Substitutions in a minibinder against ribosomal protein uL5

The target was uL5, a protein of the large ribosomal subunit. Its binding site ran across several beta strands and their adjoining loops to a short helical segment, mixing exposed hydrophobic side chains with acidic and basic ones. The binder was a 68-residue miniprotein with four helices. Nothing was measured: all structures were predicted, and every effect on binding was a computational judgment of the modelled interface.

Target sequence: MTTTEKALPRLKQRYREEIREALQQEFNYANVMQIPGVVKVVVNMGVGDAARDAKLINGAINDLALITGQKPEVRRARKSIAQFKLREGMPIGARVTLRGDRMWEFLDRLISIALPRIRDFRGLSPKQFDGTGNYTFGLNEQSMFHEIDVDSIDRPRGMDITVVTTATNDAEGRALLRALGFPFKEN

Starting binder: ETEMQKWKAKLMEEYIKKKGIKKNATLKEFREFIKFFREVFGEDFFDPRFKQKILERFGSKYKKELRR

The two are predicted to dock like this:
Amino acid sequence: MTTTEKALPRLKQRYREEIREALQQEFNYANVMQIPGVVKVVVNMGVGDAARDAKLINGAINDLALITGQKPEVRRARKSIAQFKLREGMPIGARVTLRGDRMWEFLDRLISIALPRIRDFRGLSPKQFDGTGNYTFGLNEQSMFHEIDVDSIDRPRGMDITVVTTATNDAEGRALLRALGFPFKEN
Amino acid sequence: ETEMQKWKAKLMEEYIKKKGIKKNATLKEFREFIKFFREVFGEDFFDPRFKQKILERFGSKYKKELRR
């Protein structure tokens, strides 16, 4: 093969070829611009109550970089608050924002590999939307990601994963994510 | 529940306790709460999951105010 084109992420292709049409039929959108899509995925690992130990942030940075393939940004407190044991500039978490093809590839791995590996997984809550079609859920450990070497884990690290969409309400956002393959609980 | 969400909830309850905010918080108390956490941590502190916890504590009557 003398020339290789980059393959479109398979979930992005499914969205363009199948899911958009299914959503248009379900909600009877008049304008194709009304069809909801995924804007970005934000993965956040906080150090939580251990913010006093700045070395813990390095573990979160390393795990996020492995999981997402992208260097995280460090989130820091903007003010010193003695009540919270916070100092200005103290690292409180690491965050990665995924867009474009990296976002679609991450979503595919999340849905197809990581979520099915969760011990005793019963499905994602369909209720964790923000009222405008954006969804956040938490994982309590990093071990379900194949990029993480289980034998090298020093401590479990949870993360919050937020899917930002162009949906205007939660029903449309939920339909989008369900069509992408998110395994929501059935009540 | 992740450690980050537990931590955010803990900080919220510590603020409420220190300010003496009762179950039926006033609009002024709500706005001061939001302003305080925005100033300390920035707008991205208010992810969708934490926003839901805020509404559970302060009441759904502030849903419109929180969307901003």

Initially, the binder's first two helices surrounded target Ile81, Phe84, Leu86 and Ile92, its N-terminus met target Asp160, and helices 3 and 4 reached the target loop around Asp130. Each candidate was made from the working design, the best one up to that point.

Phe36Tyr/Glu39Met, in helix 2, sharply reduced predicted binding. Binder Phe36 had rested against target Ile81 and Phe84, and binder Glu39 had formed a salt bridge with target Lys79. The candidate could not be placed reliably on the target. A hydroxyl in a hydrophobic patch and a lost charge pair were both plausible causes.

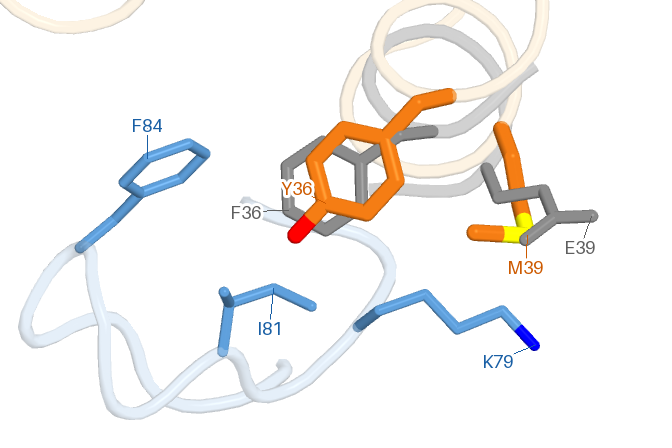
Phe36Tyr/Glu39Met beside target Lys79, Ile81 and Phe84, with old side chains in gray, new ones in orange and target residues in blue. Here and below, any dashes link polar atoms that lie close in one sampled model; the description keeps to bonds found in a majority of the models.

Asp44Gly, in the loop after helix 2, ranked worse than the starting design. The aspartate had paired with target Arg75 and Arg95, whereas glycine only grazed them. Losing those salt bridges, perhaps along with some loop rigidity, probably outweighed any relief from removing an acid near target Glu73.

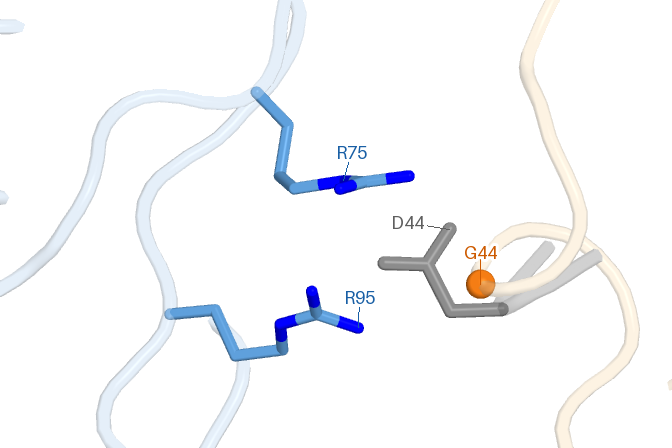
Asp44Gly with target Arg75 and Arg95.

Leu11Tyr/Asp44Trp/Pro48His was computed to be unfavorable. In helix 1, the tyrosine kept leucine's contact with target Phe84. The tryptophan lay against target Arg75 and Ile92 but gave up the salt bridges. In helix 3, proline had touched target Asp130, Thr136 and Thr162, and histidine retained only Asp130. Either loss could have mattered, and the starting design stayed in place.

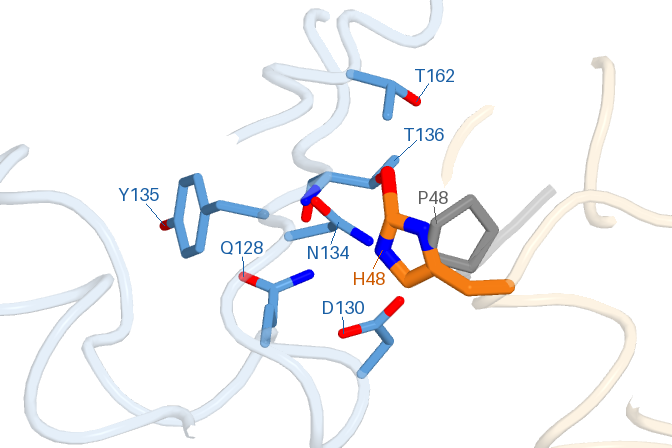
Pro48His with target residues including Asp130, Thr136 and Thr162.

With Asp44Glu/Arg67Asn, predicted binding improved, and this became the working design. The glutamate lay against target Arg95 and was clear of target Glu73, although it showed no salt bridge in this model. In helix 4, asparagine touched target Thr132 as arginine had, while binder Lys51 and Lys63 gained contacts with target Asp130 and Gly131, respectively. The longer acid may have stayed near the basic patch with less repulsion, but neither substitution was tried alone.

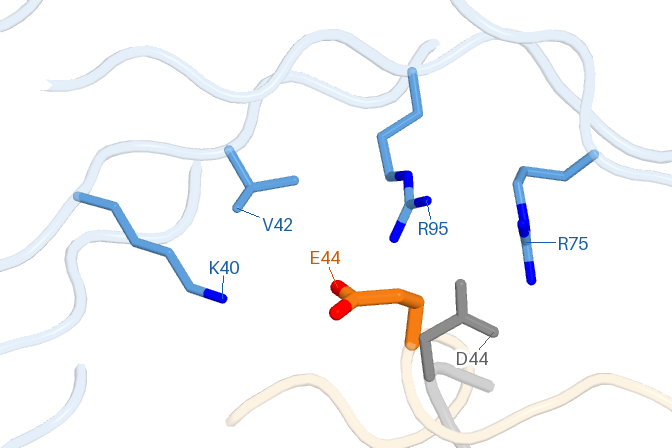
Asp44Glu with target Lys40, Val42, Arg75 and Arg95.

Met4Phe, near the start of helix 1, outperformed the working design in silico and was kept. Methionine had touched target Gly46; the ring covered both Gly46 and Gly48, and binder Gln5 regained a hydrogen bond to target Asp160. Glycines leave the backbone exposed, so a flat aromatic face likely suited this surface better than a flexible chain.

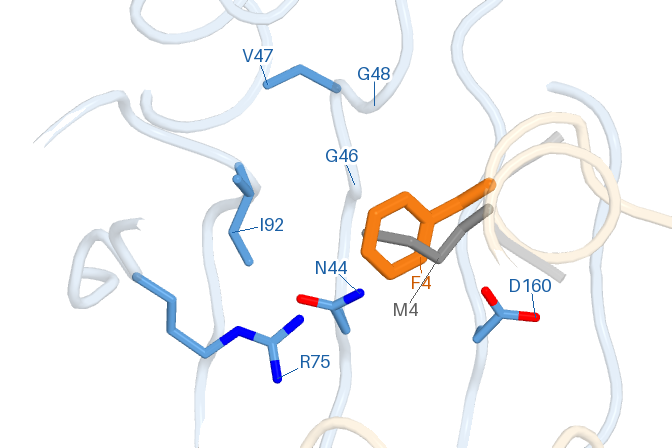
Met4Phe with target residues including Gly46, Gly48 and Ile92.

Gln52Asn/Leu55Ala/Lys63Arg was predicted to be advantageous, and all three substitutions were carried forward. In helix 3, Gln52 had hydrogen-bonded to the backbone of target Lys127 and touched target Gln128; the shorter asparagine bonded to the backbone of target Phe129 instead. In helix 4, Lys63 had lacked a steady partner, whereas arginine lay against target Asp130 and hydrogen-bonded to its backbone. Neither residue at binder position 55 consistently reached the target. A better polar fit to this loop seemed the likeliest explanation, though the credit could not be divided.

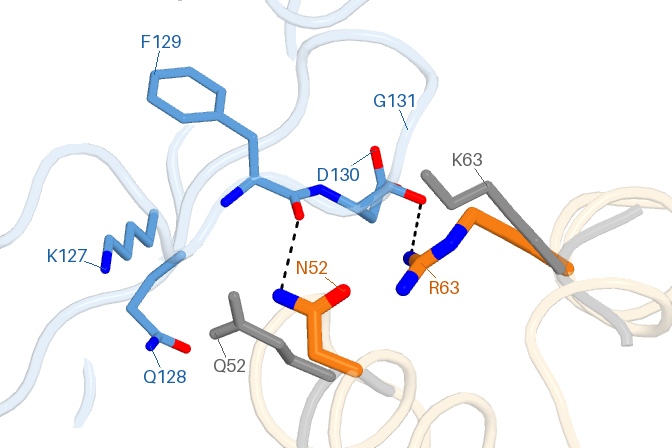
Gln52Asn/Lys63Arg with the target segment from Lys127 to Gly131.

Phe4Lys/Glu14Phe/Arg63Leu ranked far worse, and no dependable binding geometry emerged. It replaced the ring that by then covered target Gly46, Gly48 and Ile92 with a charged chain, and removed the arginine bonded to target Asp130. It also altered binder Glu14, which had made a backbone hydrogen bond to target Gln83. Any of these disturbances could have contributed.

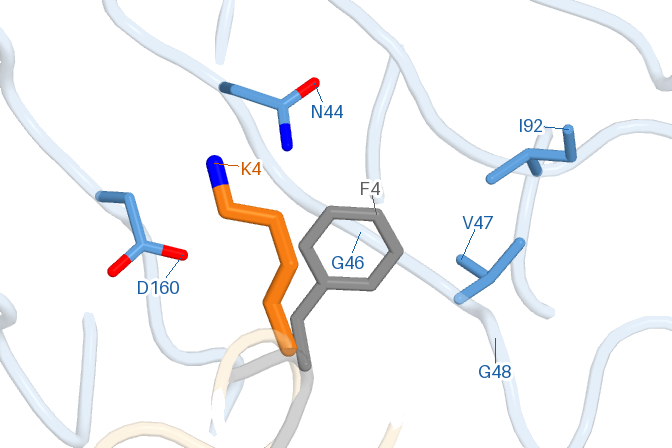
Phe4Lys, laid onto the earlier design's pose, with target residues including Gly46, Gly48 and Ile92.

Gln5Glu, in helix 1, reduced predicted binding. Glutamine had hydrogen-bonded to target Asp160. Glutamate has nearly the same shape but lacks the donor group, and it put a negative charge beside that aspartate. Repulsion was the natural inference, and a salt bridge gained between binder Arg49 and target Asp160 apparently did not compensate.

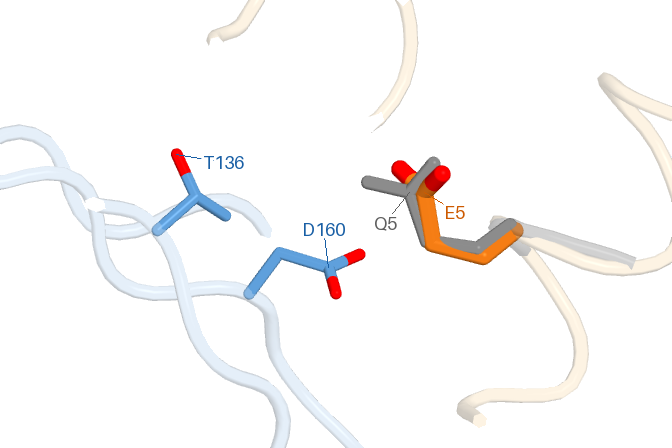
Gln5Glu with target Thr136 and Asp160.

Glu14Tyr/Glu39Trp underperformed in silico. The tyrosine leaned on target Gln83 and Phe84 without the earlier backbone hydrogen bond, and the tryptophan lay along target Arg78 and Lys79 in place of the salt bridge. Binder Lys18 also lost target Gln83, and binder Phe36 lost target Phe84. Extra aromatic surface seemed a poor exchange for these polar contacts and the packing around them.

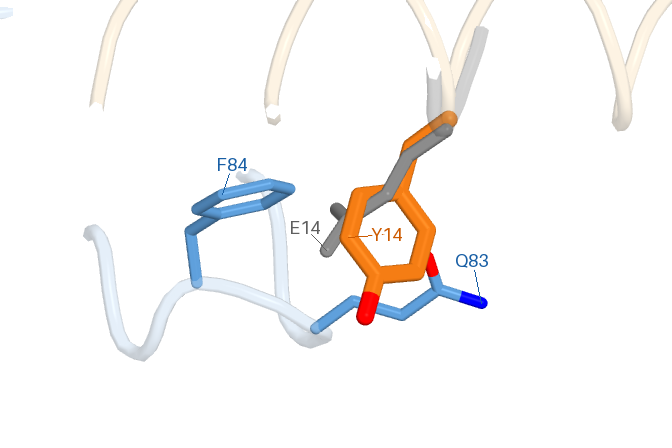
Glu14Tyr with target Gln83 and Phe84.

Leu11Asn/Val40Met/Phe41Tyr was predicted to be severely damaging. Binder Asn11 still touched target Phe84, but offered it an amide where leucine had offered hydrocarbon. In helix 2, methionine preserved valine's backbone hydrogen bond with target Arg78 and its contact with target Ile81, and also reached Phe84. The tyrosine kept target Leu86 and Ile92 but lost Phe84. Added polarity and repacking in this hydrophobic cluster may both have been costly.

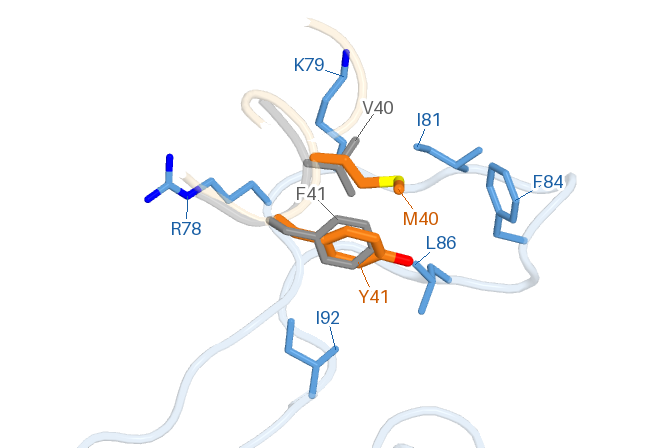
Val40Met/Phe41Tyr with target Arg78, Lys79, Ile81, Phe84, Leu86 and Ile92.

Phe41Ile/Asn67Ile ranked worse than the working design. Binder Phe41 had spanned target Phe84, Leu86 and Ile92, while the smaller, branched isoleucine reached only Ile92. Binder Asn67 had by this stage acquired a hydrogen bond to the backbone of target Asp130; its replacement simply rested on target Gly131 and Thr132. Binder Phe4 also slipped off target Gly48 and Ile92, so the cost may have been spread across the interface.

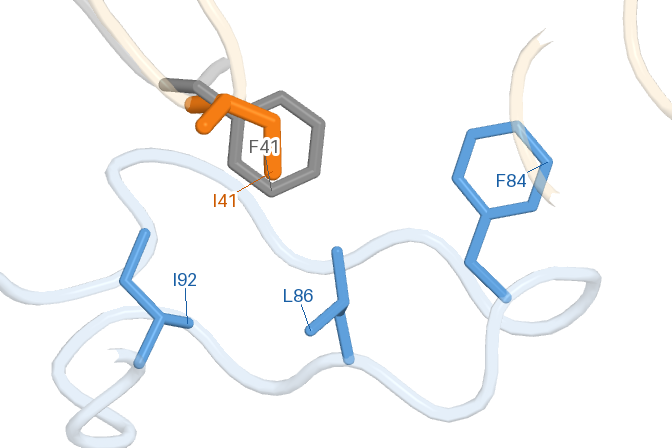
Phe41Ile with target Phe84, Leu86 and Ile92.

Asn67Glu was computed to be unfavorable. Contact with target Thr132 survived, but the hydrogen bond to the backbone of target Asp130 disappeared, as did binder Arg63's packing against that residue. A neutral amide probably suited this acidic loop better than a carboxylate, a reading consistent with the loss of the same bond with isoleucine.

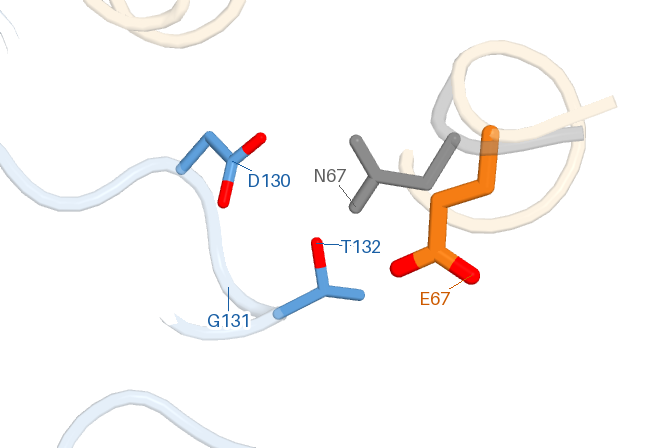
Asn67Glu with target Asp130, Gly131 and Thr132.

Phe37Gln, in helix 2, greatly reduced predicted binding. The phenylalanine had sat against target Phe84, and glutamine found no stable partner on the target. Binder Phe41 lost Phe84 too, binder Phe4 lost target Ile92, and binder Glu14 lost its hydrogen bond to target Gln83. Such widespread change from one substitution suggested that the ring also held its neighbors in position.

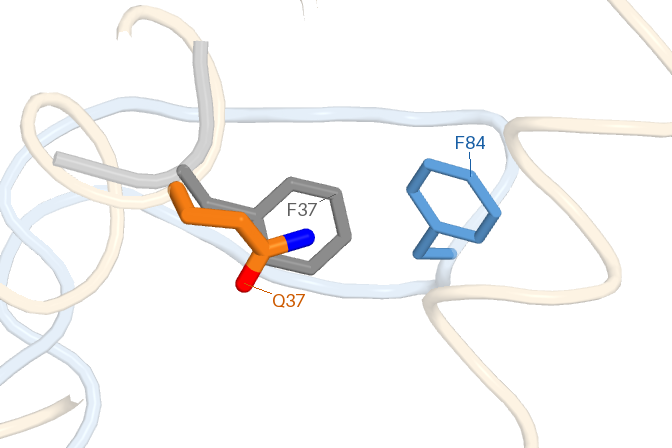
Phe37Gln with target Phe84.

Lys18Arg/Asp47Ala underperformed by a wide margin in silico. In helix 1, arginine kept lysine's contact with target Gln83 and added a hydrogen bond. Binder Asp47, in the loop before helix 3, had only brushed target Thr136 and Thr162, and alanine made no lasting contact. These local changes did not explain the result. Elsewhere, binder Phe4, Glu14 and Phe41 lost the same contacts as with Phe37Gln, hinting at an indirect shift in the binder's seating.

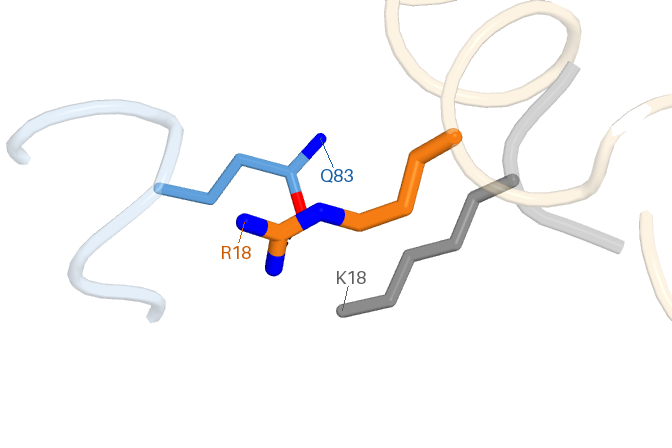
Lys18Arg with target Gln83.

Glu39Tyr/Pro48Glu was predicted to be highly damaging, leaving the binder's placement uncertain. The tyrosine removed the charge that had paired with target Lys79. The proline had nestled among target Asp130, Asn134, Tyr135, Thr136 and Thr162, where a glutamate might have been repelled by the aspartate or loosened the start of helix 3. The two effects could not be separated.

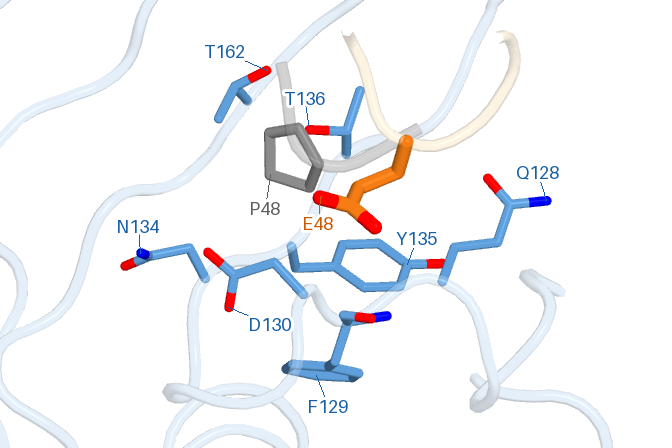
Pro48Glu with target residues including Asp130, Asn134, Tyr135, Thr136 and Thr162.

The best design overall carried Met4Phe/Asp44Glu/Gln52Asn/Leu55Ala/Lys63Arg/Arg67Asn. It ranked far better than the start and had a confidently predicted interface, in which binder Glu44 formed a salt bridge with target Arg75, and binder Lys51 formed one with target Asp130.

Final binder: ETEFQKWKAKLMEEYIKKKGIKKNATLKEFREFIKFFREVFGEEFFDPRFKNKIAERFGSKYRKELNR

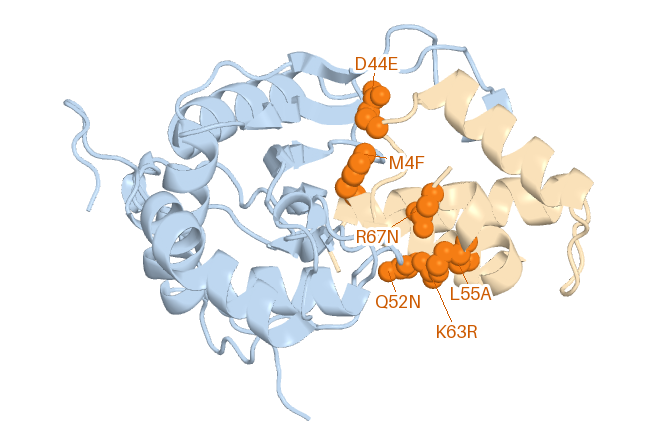
The final complex, with the target in pale blue, the binder in pale orange and side chains that differ from the start as orange spheres.

The predictions favored a hydrophobic center around target Ile81, Phe84, Leu86 and Ile92, supplied by binder Leu11, Phe36, Phe37, Val40 and Phe41, together with an aromatic ring at binder position 4 over target Gly46 and Gly48. The evidence was clearest for binder Phe37 and Phe4, each isolated by a single substitution. Around that center, they favored a neutral hydrogen-bond donor at binder position 5 facing target Asp160, an acid at binder position 44 near target Arg75 and Arg95, and polar side chains able to bond to the backbone of target Phe129 and Asp130, as binder Asn52, Arg63 and Asn67 did. Keeping binder Glu14, Glu39 and Pro48, and the Lys18 and Asp47 pair, also looked preferable, though only from combined substitutions. The predictions argued against polar groups in the hydrophobic cluster, new acids facing target Asp130 or Asp160, and trading salt bridges for bulk.